Designing a minibinder against a Rhizobium response regulator

The starting design is a 63-residue helical minibinder that sits against a response regulator from Rhizobium, or possibly one domain of it.

Target sequence: MGDTVDGQQKLIDVLLIDDDPTEYEIIQYKLKKVDSHNVAVDFVCTLDAGLEKLAERNYDIILIDNMLPPHNDFRQTVPLIRRARYIGPVGIISSDISSNYFQSFGEFGADFRMSKQEVDARSLRYIFNEFTRDNSVPFDEDV

Starting binder: MKLSDKDRAKMVSIMKKYSDMPASILAEMADNRFSLYGDLPPSSLSQADLEKIARRILFVARN

A model of the two together, with the target as the first chain:
């Protein structure tokens, strides 16, 4: 049974907020390569467009690029996502997450940080299982 | 914003299922996290959502 419809993995709805559509094309390629039809990604180029999507529907995971003009970094954007009443997991993505200020991700309301290279079907499934799975939902013991 | 005593106690009770940290530390973590959620106090959320939030608070603290 697991966390999917009819014995397949549950569909994971992801909102990707990144001003570079090439990053969306890369993620879509990775998902197709492993036949990950159980991960759906909506893409928007601005925070404002992302907030409009949140007013229209729910998402299991939000991924937001750290460098998202006109904002400086996640410290300006993630709090606005939380003020829009999104209570699910929010991850900061970047080509480089080594800068010291990334250590404050939790202080501003994010739940994880991830290199853009690490974003794929496997990592998104891990985030979903770790952060969004309802522990009270029956788990098929013959996983 | 600081949680009501009732909401704080509820969050600490849930977080204790997943952590042996002192209650005063868990209470501070819950206060900090819910201050970011604006006008969504624990009393406005389902038990399932509170369980997920509690686990994420503790995950963030460890990482």
């Amino acid at each position: 049974m697991g966390d999917t419809v009819d014995g397949q993995q549950k569909l994971i709805d992801v909102l990707l907020i990144d001003d570079d559509p090439t990053e969306y094309e890369i993620i879509q390629y990775k998902l197709k390569k492993v036949d990950s039809h159980n991960v759906a990604v909506d893409f928007v180029c601005t925070l404002d467009a992302g907030l409009e999507k949140l007013a229209e529907r729910n998402y299991d995971i939000i991924l937001i690029d750290n460098m998202l003009p006109p904002h400086n970094d996640f410290r300006q954007t993630v709090p606005l996502i939380r003020r829009a009443r999104y209570i699910g997991p929010v991850g900061i993505i970047s080509s480089d997450i080594s800068s010291n200020y990334f250590q404050s991700f939790g202080e501003f309301g994010a739940d994880f940080r991830m290199s853009k290279q690490e974003v794929d079907a496997r990592s998104l499934r891990y985030i979903f299982n770790e952060f969004t799975r309802d522990n009270s939902v029956p788990f098929d013991e013959d996983v | 914003m600081k949680l009501s005593d009732k909401d704080r106690a509820k969050m600490v009770s849930i977080m204790k299922k997943y952590s042996d940290m002192p209650a005063s530390i868990l209470a501070e973590m819950a206060d900090n996290r819910f201050s970011l959620y604006g006008d969504l106090p624990p009393s406005s959320l389902s038990q399932a959502d509170l369980e997920k939030i509690a686990r994420r608070i503790l995950f963030v603290a460890r990482n």

The binder's second helix sets L36 against target F108 and Y37 against target R82, while R33 forms a salt bridge with target D111. In the following loop, D39 and L40 meet target R85. The third helix runs past target I87, F131, D111 and F105. The structures are modeled, not measured, so every effect on binding is a prediction too. Each step edits the binder and is compared with the running best.

1. What does R56->Q do in the third helix? It makes a far better predicted binder, which becomes the running best. The arginine hydrogen-bonded to the backbone of target I87 and F131 and lay against G88, P89, D111 and F131. Glutamine keeps the I87 bond and still touches D111 and F131. Meanwhile binder L36 gains contact with target R82, Y37 with I87, and the D39 backbone bonds to R85. A smaller, neutral side chain may let the binder settle more closely.

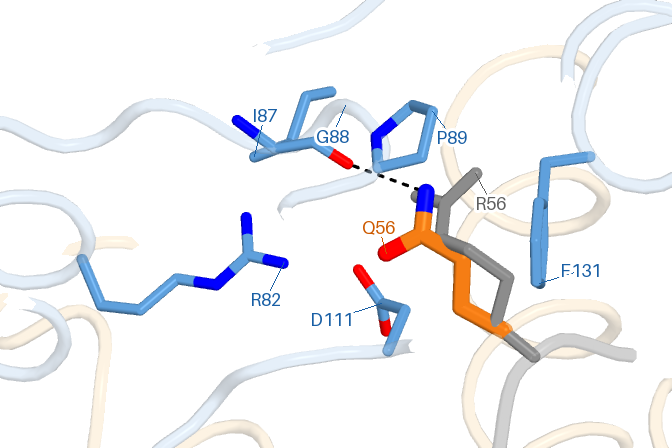
R56->Q near target I87, D111 and F131, with the old side chain gray, the new one orange and target residues blue. These views use one predicted model apiece and draw its polar contacts as dashes; a bond that most other predictions lack is treated as absent in the text.

2. How does the loop take L40->E? The design ranks worse. Leucine rested against target R85; glutamate forms a salt bridge with it, but the bond from binder D39's backbone to R85 disappears. An exposed charge pair may be worth less than nonpolar contact with the arginine's long stem.

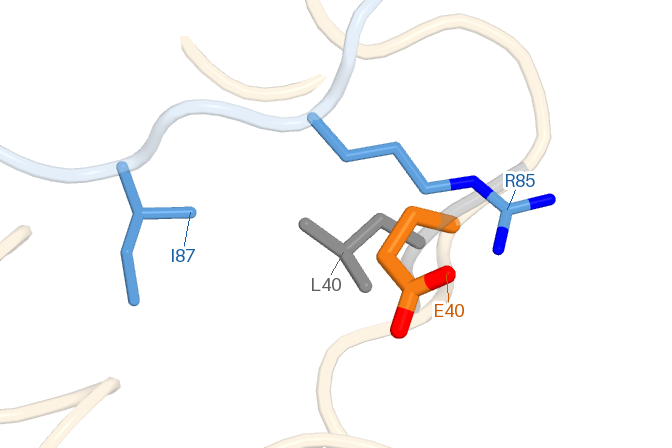
L40->E beside target R85 and I87.

3. What happens if the new glutamine is shortened, Q56->N? Binding is predicted to be greatly impaired. Asparagine makes the same contacts with target I87, D111 and F131, though binder R55 loses a hydrogen bond to the target's E130 backbone. The contacts hardly explain so large a drop; perhaps the shorter amide reaches its partner only by shifting the helix.

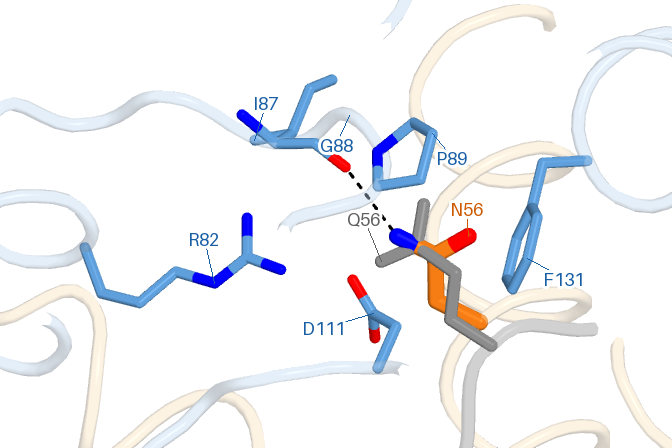
Q56->N among target I87, D111 and F131.

4. And a positive charge in the loop, L40->K? By the model, this design is far less likely to bind, and it has no reliable placement. Lysine would put a like charge where leucine touched target R85. With both charges faring worse, the position seems to prefer a nonpolar side chain.

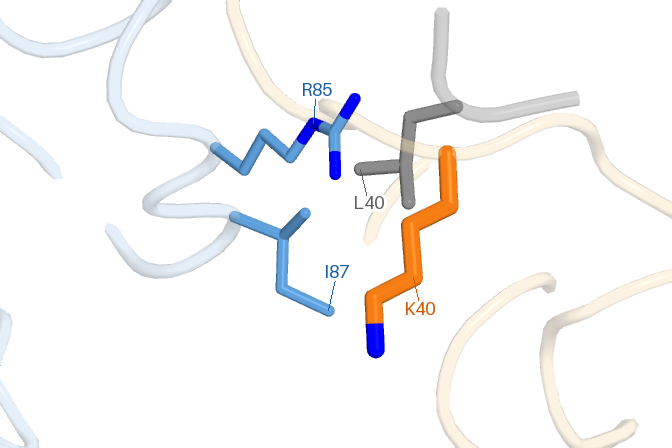
L40->K, laid onto the earlier pose, with target R85 and I87.

5. Does K52->R in the third helix make a difference? The ranking hardly moves, and the edit is not kept. Lysine leaned on target T132, whereas arginine only grazes F131 and T132. Either long, positive side chain appears to serve.

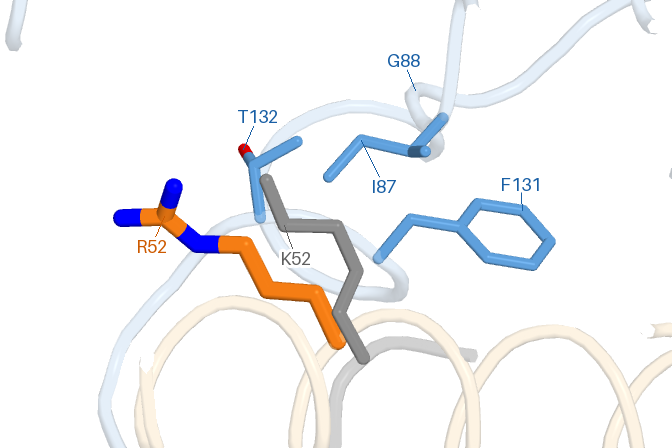
K52->R near target F131 and T132.

6. What comes of L36->Q in the second helix? It is predicted to be harmful. Leucine lay against target R82 and F108. Glutamine keeps R82 and hydrogen-bonds to the backbone of G106 and E107, but gives up F108. The new bonds apparently do not repay the lost hydrophobic contact with that ring.

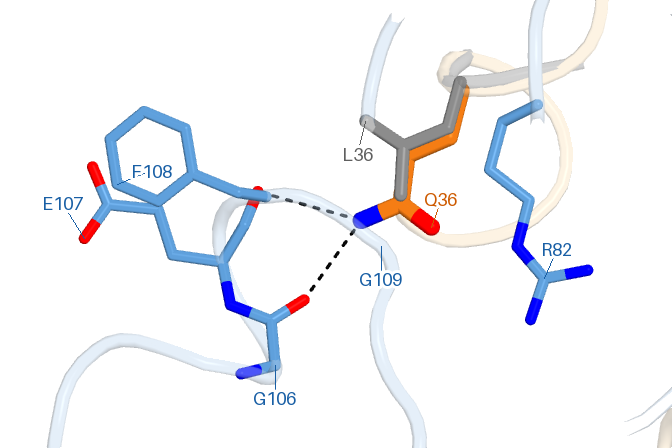
L36->Q with target R82, G106, E107 and F108.

7. Next door, how does Y37->D fare? It gives a much poorer predicted binder, with no dependable pose. Tyrosine covered target R82 and I87. Although aspartate could in principle pair with an arginine, it probably cannot replace the broad surface of an aromatic ring.

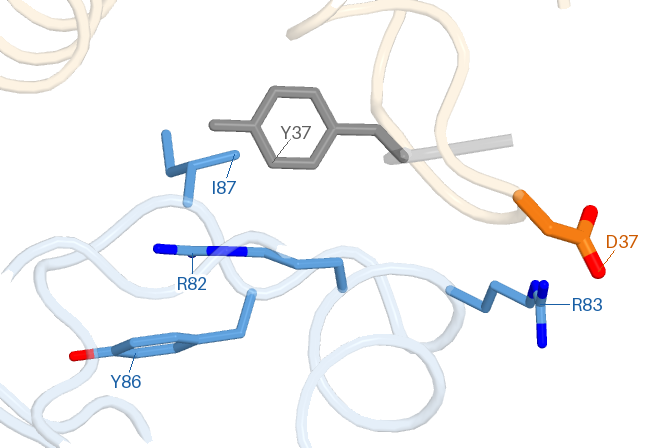
Y37->D, laid onto the earlier pose, near target R82 and I87.

8. What about Q56->E/F59->D, both in the third helix? The pair ranks far worse, and the model cannot place the binder with confidence. Q56 touched target I87, D111 and F131, and F59 touched E130 and F131. Acids here could be repelled by D111 and E130, but neither edit can be blamed separately.

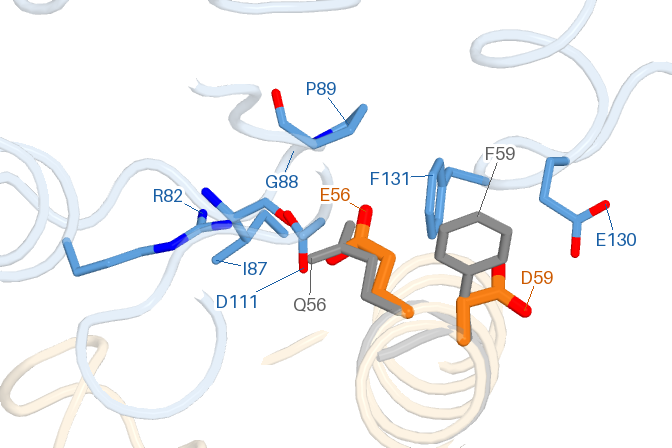
Q56->E/F59->D, laid onto the earlier pose, with target I87, D111, E130 and F131.

9. Where does D39->M/N63->D lead, in the loop and at the chain's end? Predicted binding falls sharply, and the pose becomes uncertain. D39 had bonded to target R85 through its backbone, while N63 only brushed F105 and R113. Those contacts do not reveal which edit is responsible.

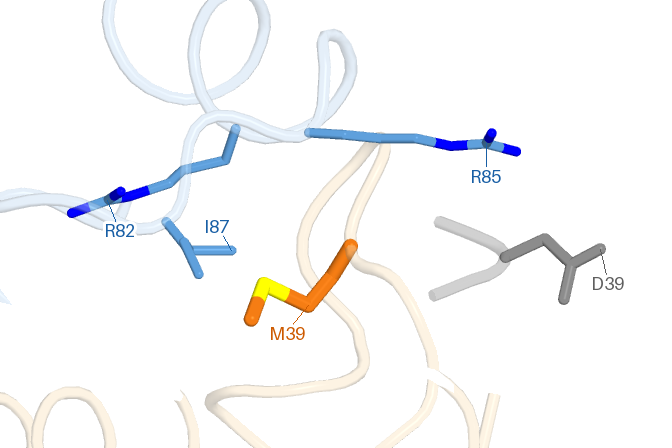
D39->M, laid onto the earlier pose, near target R82, R85 and I87.

10. What follows from L36->P? It is predicted to be very harmful, leaving no trustworthy pose. Proline removes the leucine that met target R82 and F108. It also lacks the backbone hydrogen that a helix uses for bonding, so it may distort the second helix.

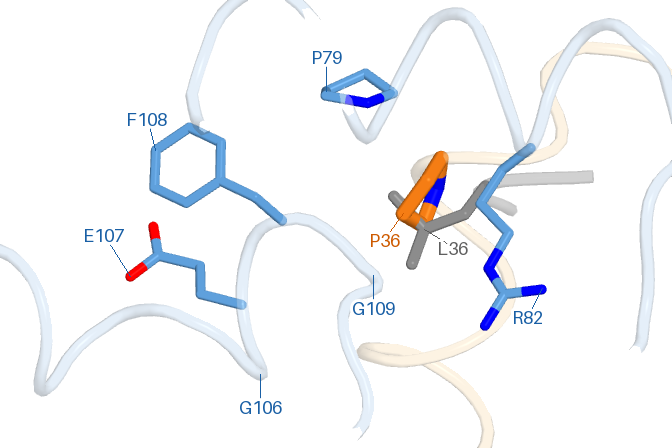
L36->P near target R82 and F108.

11. How does a different ring, F59->H, compare? The edit is predicted to be harmless but no improvement, so F59 stays. Histidine touches target E130 and F131 as phenylalanine did and adds a hydrogen bond to E130, while binder R55 gains contact with F131 and R133. A ring of either kind seems sufficient.

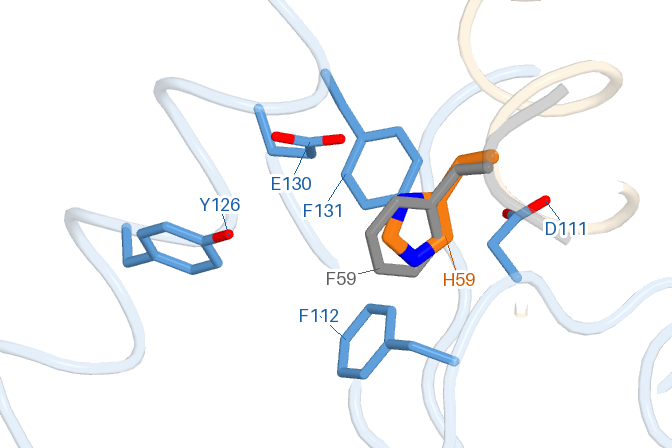
F59->H beside target E130 and F131.

12. What is the effect of D49->L in the third helix? The model finds it less likely to bind. Aspartate lay against target I87, which might seem a natural partner for leucine. Yet the binder adopts a different pose, with L49 against target E130, so the result cannot be read as a simple local swap.

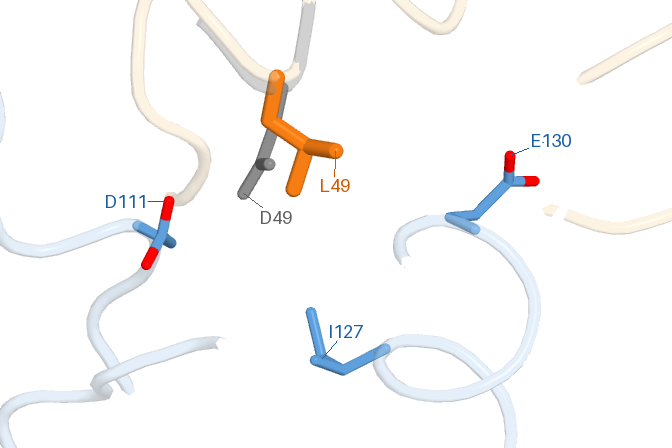
D49->L, with the old binder laid onto the new pose, near target D111, I127 and E130.

13. What do we get from I25->E/P41->S, in the second helix and the loop? The pair is predicted to improve binding and joins the running best. Neither position steadily touches the target, before or after. However, binder D39 trades its backbone bond to target R85 for a salt bridge, and Q56 gains contact with G88. The effect is presumably indirect, perhaps through the loop's shape, and neither edit can claim it alone.

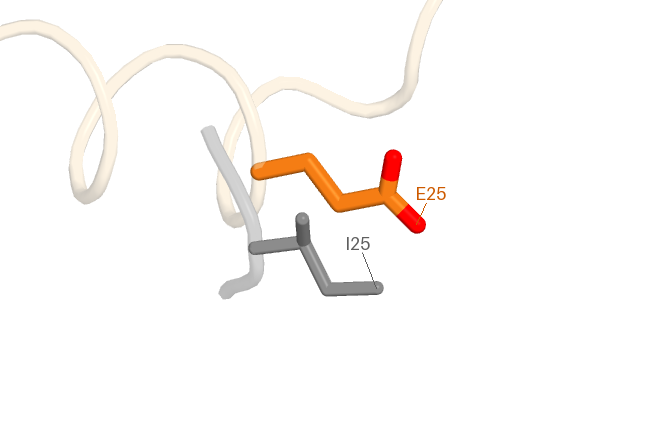
I25->E, with no target residue close enough to be drawn.

14. And S13->A/P42->F, in the first helix and the loop? The design ranks about the same, and both edits are dropped. Old and new residues alike make no lasting contact with the target, which fits the lack of change.

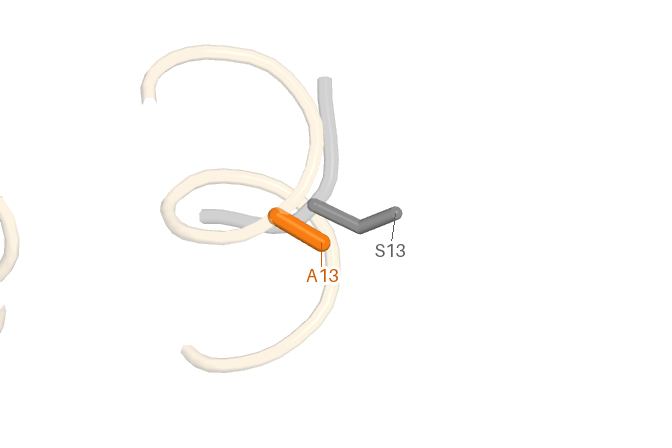
S13->A, with no target residue close enough to be drawn.

15. What does the loop edit D39->S bring? Predicted binding is essentially unchanged, so D39 remains. A hydrogen bond to target R85 replaces the salt bridge, and binder Q56 loses touch with G88. A small polar partner for R85 appears to be enough, charged or not.

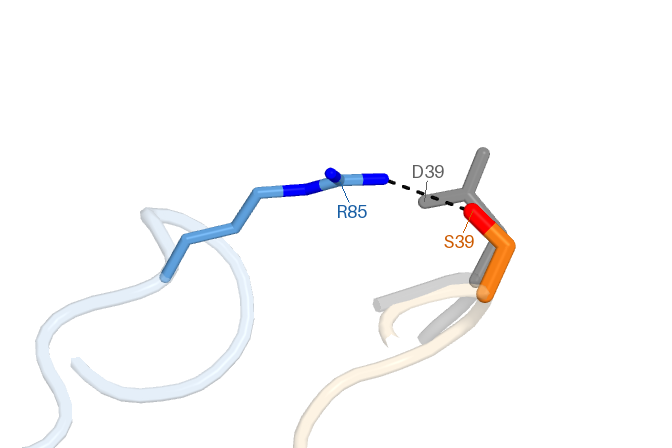
D39->S beside target R85.

16. How does the second helix respond to R33->I/L36->Q? This is a far poorer predicted binder, without a convincing pose. R33 sat near the like charge of target R82 but formed a salt bridge with D111, and L36 touched R82 and F108. L36->Q alone did less damage on the earlier running best, which suggests that losing R33 adds to the harm.

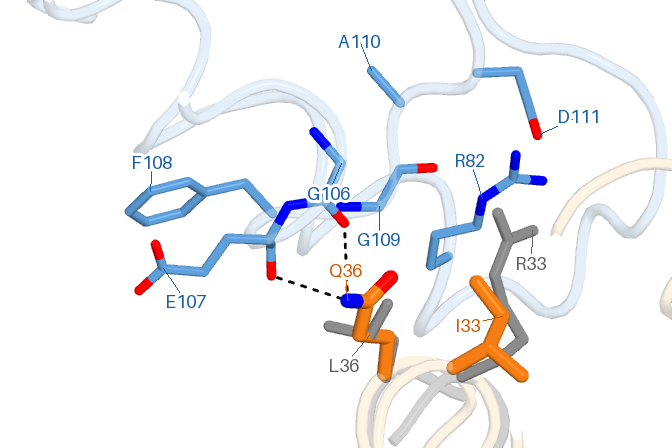
R33->I/L36->Q with target R82, F108 and D111.

17. Does Q47->E in the third helix change the picture? The design is about as likely to bind as before, by the model, and the edit is set aside. Neither side chain holds a steady contact with the target. Binder Q56 again slips away from target G88, at no evident cost.

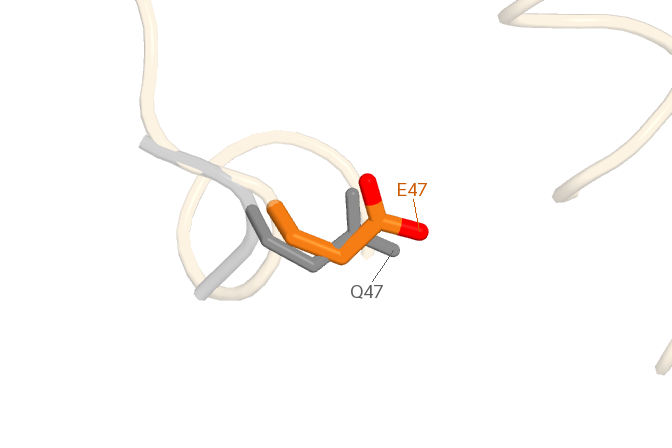
Q47->E, with no target residue close enough to be drawn.

The best design overall comes from step 13 and carries I25->E/P41->S/R56->Q. It ranks far better than the start, and its interface is predicted with confidence.

Final binder: MKLSDKDRAKMVSIMKKYSDMPASELAEMADNRFSLYGDLSPSSLSQADLEKIARQILFVARN

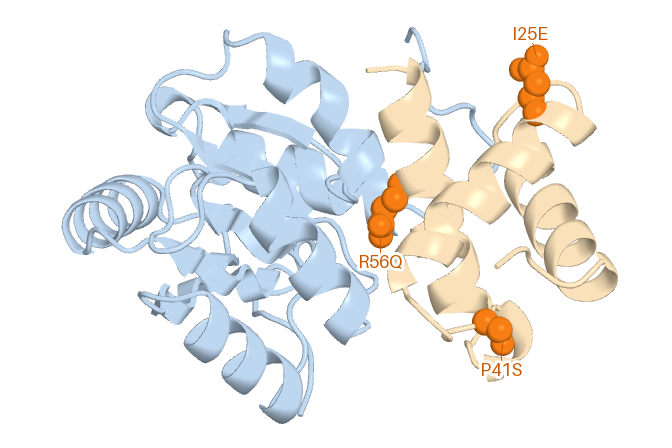
The final complex, target pale blue and binder pale orange, with side chains that differ from the start as orange spheres.

So what does this target want? The predictions favor glutamine at binder position 56, bonding to the target's I87 backbone beside D111 and F131; arginine and asparagine both do far worse. They favor substantial nonpolar surfaces along the target's arginines: L36 against R82 and F108, Y37 against R82 and I87, and L40 against R85. A small polar residue suits position 39, facing R85, and a ring suits position 59, facing E130 and F131. R33, paired with target D111, and D49, beside target I87, look worth keeping, as do E25 and S41 together.

The predictions argue against glutamine or proline at 36, aspartate at 37, either charge at 40, leucine at 49, and acids at 56 and 59 together. On this surface, a new hydrogen bond or salt bridge is not expected to make up for lost nonpolar contact.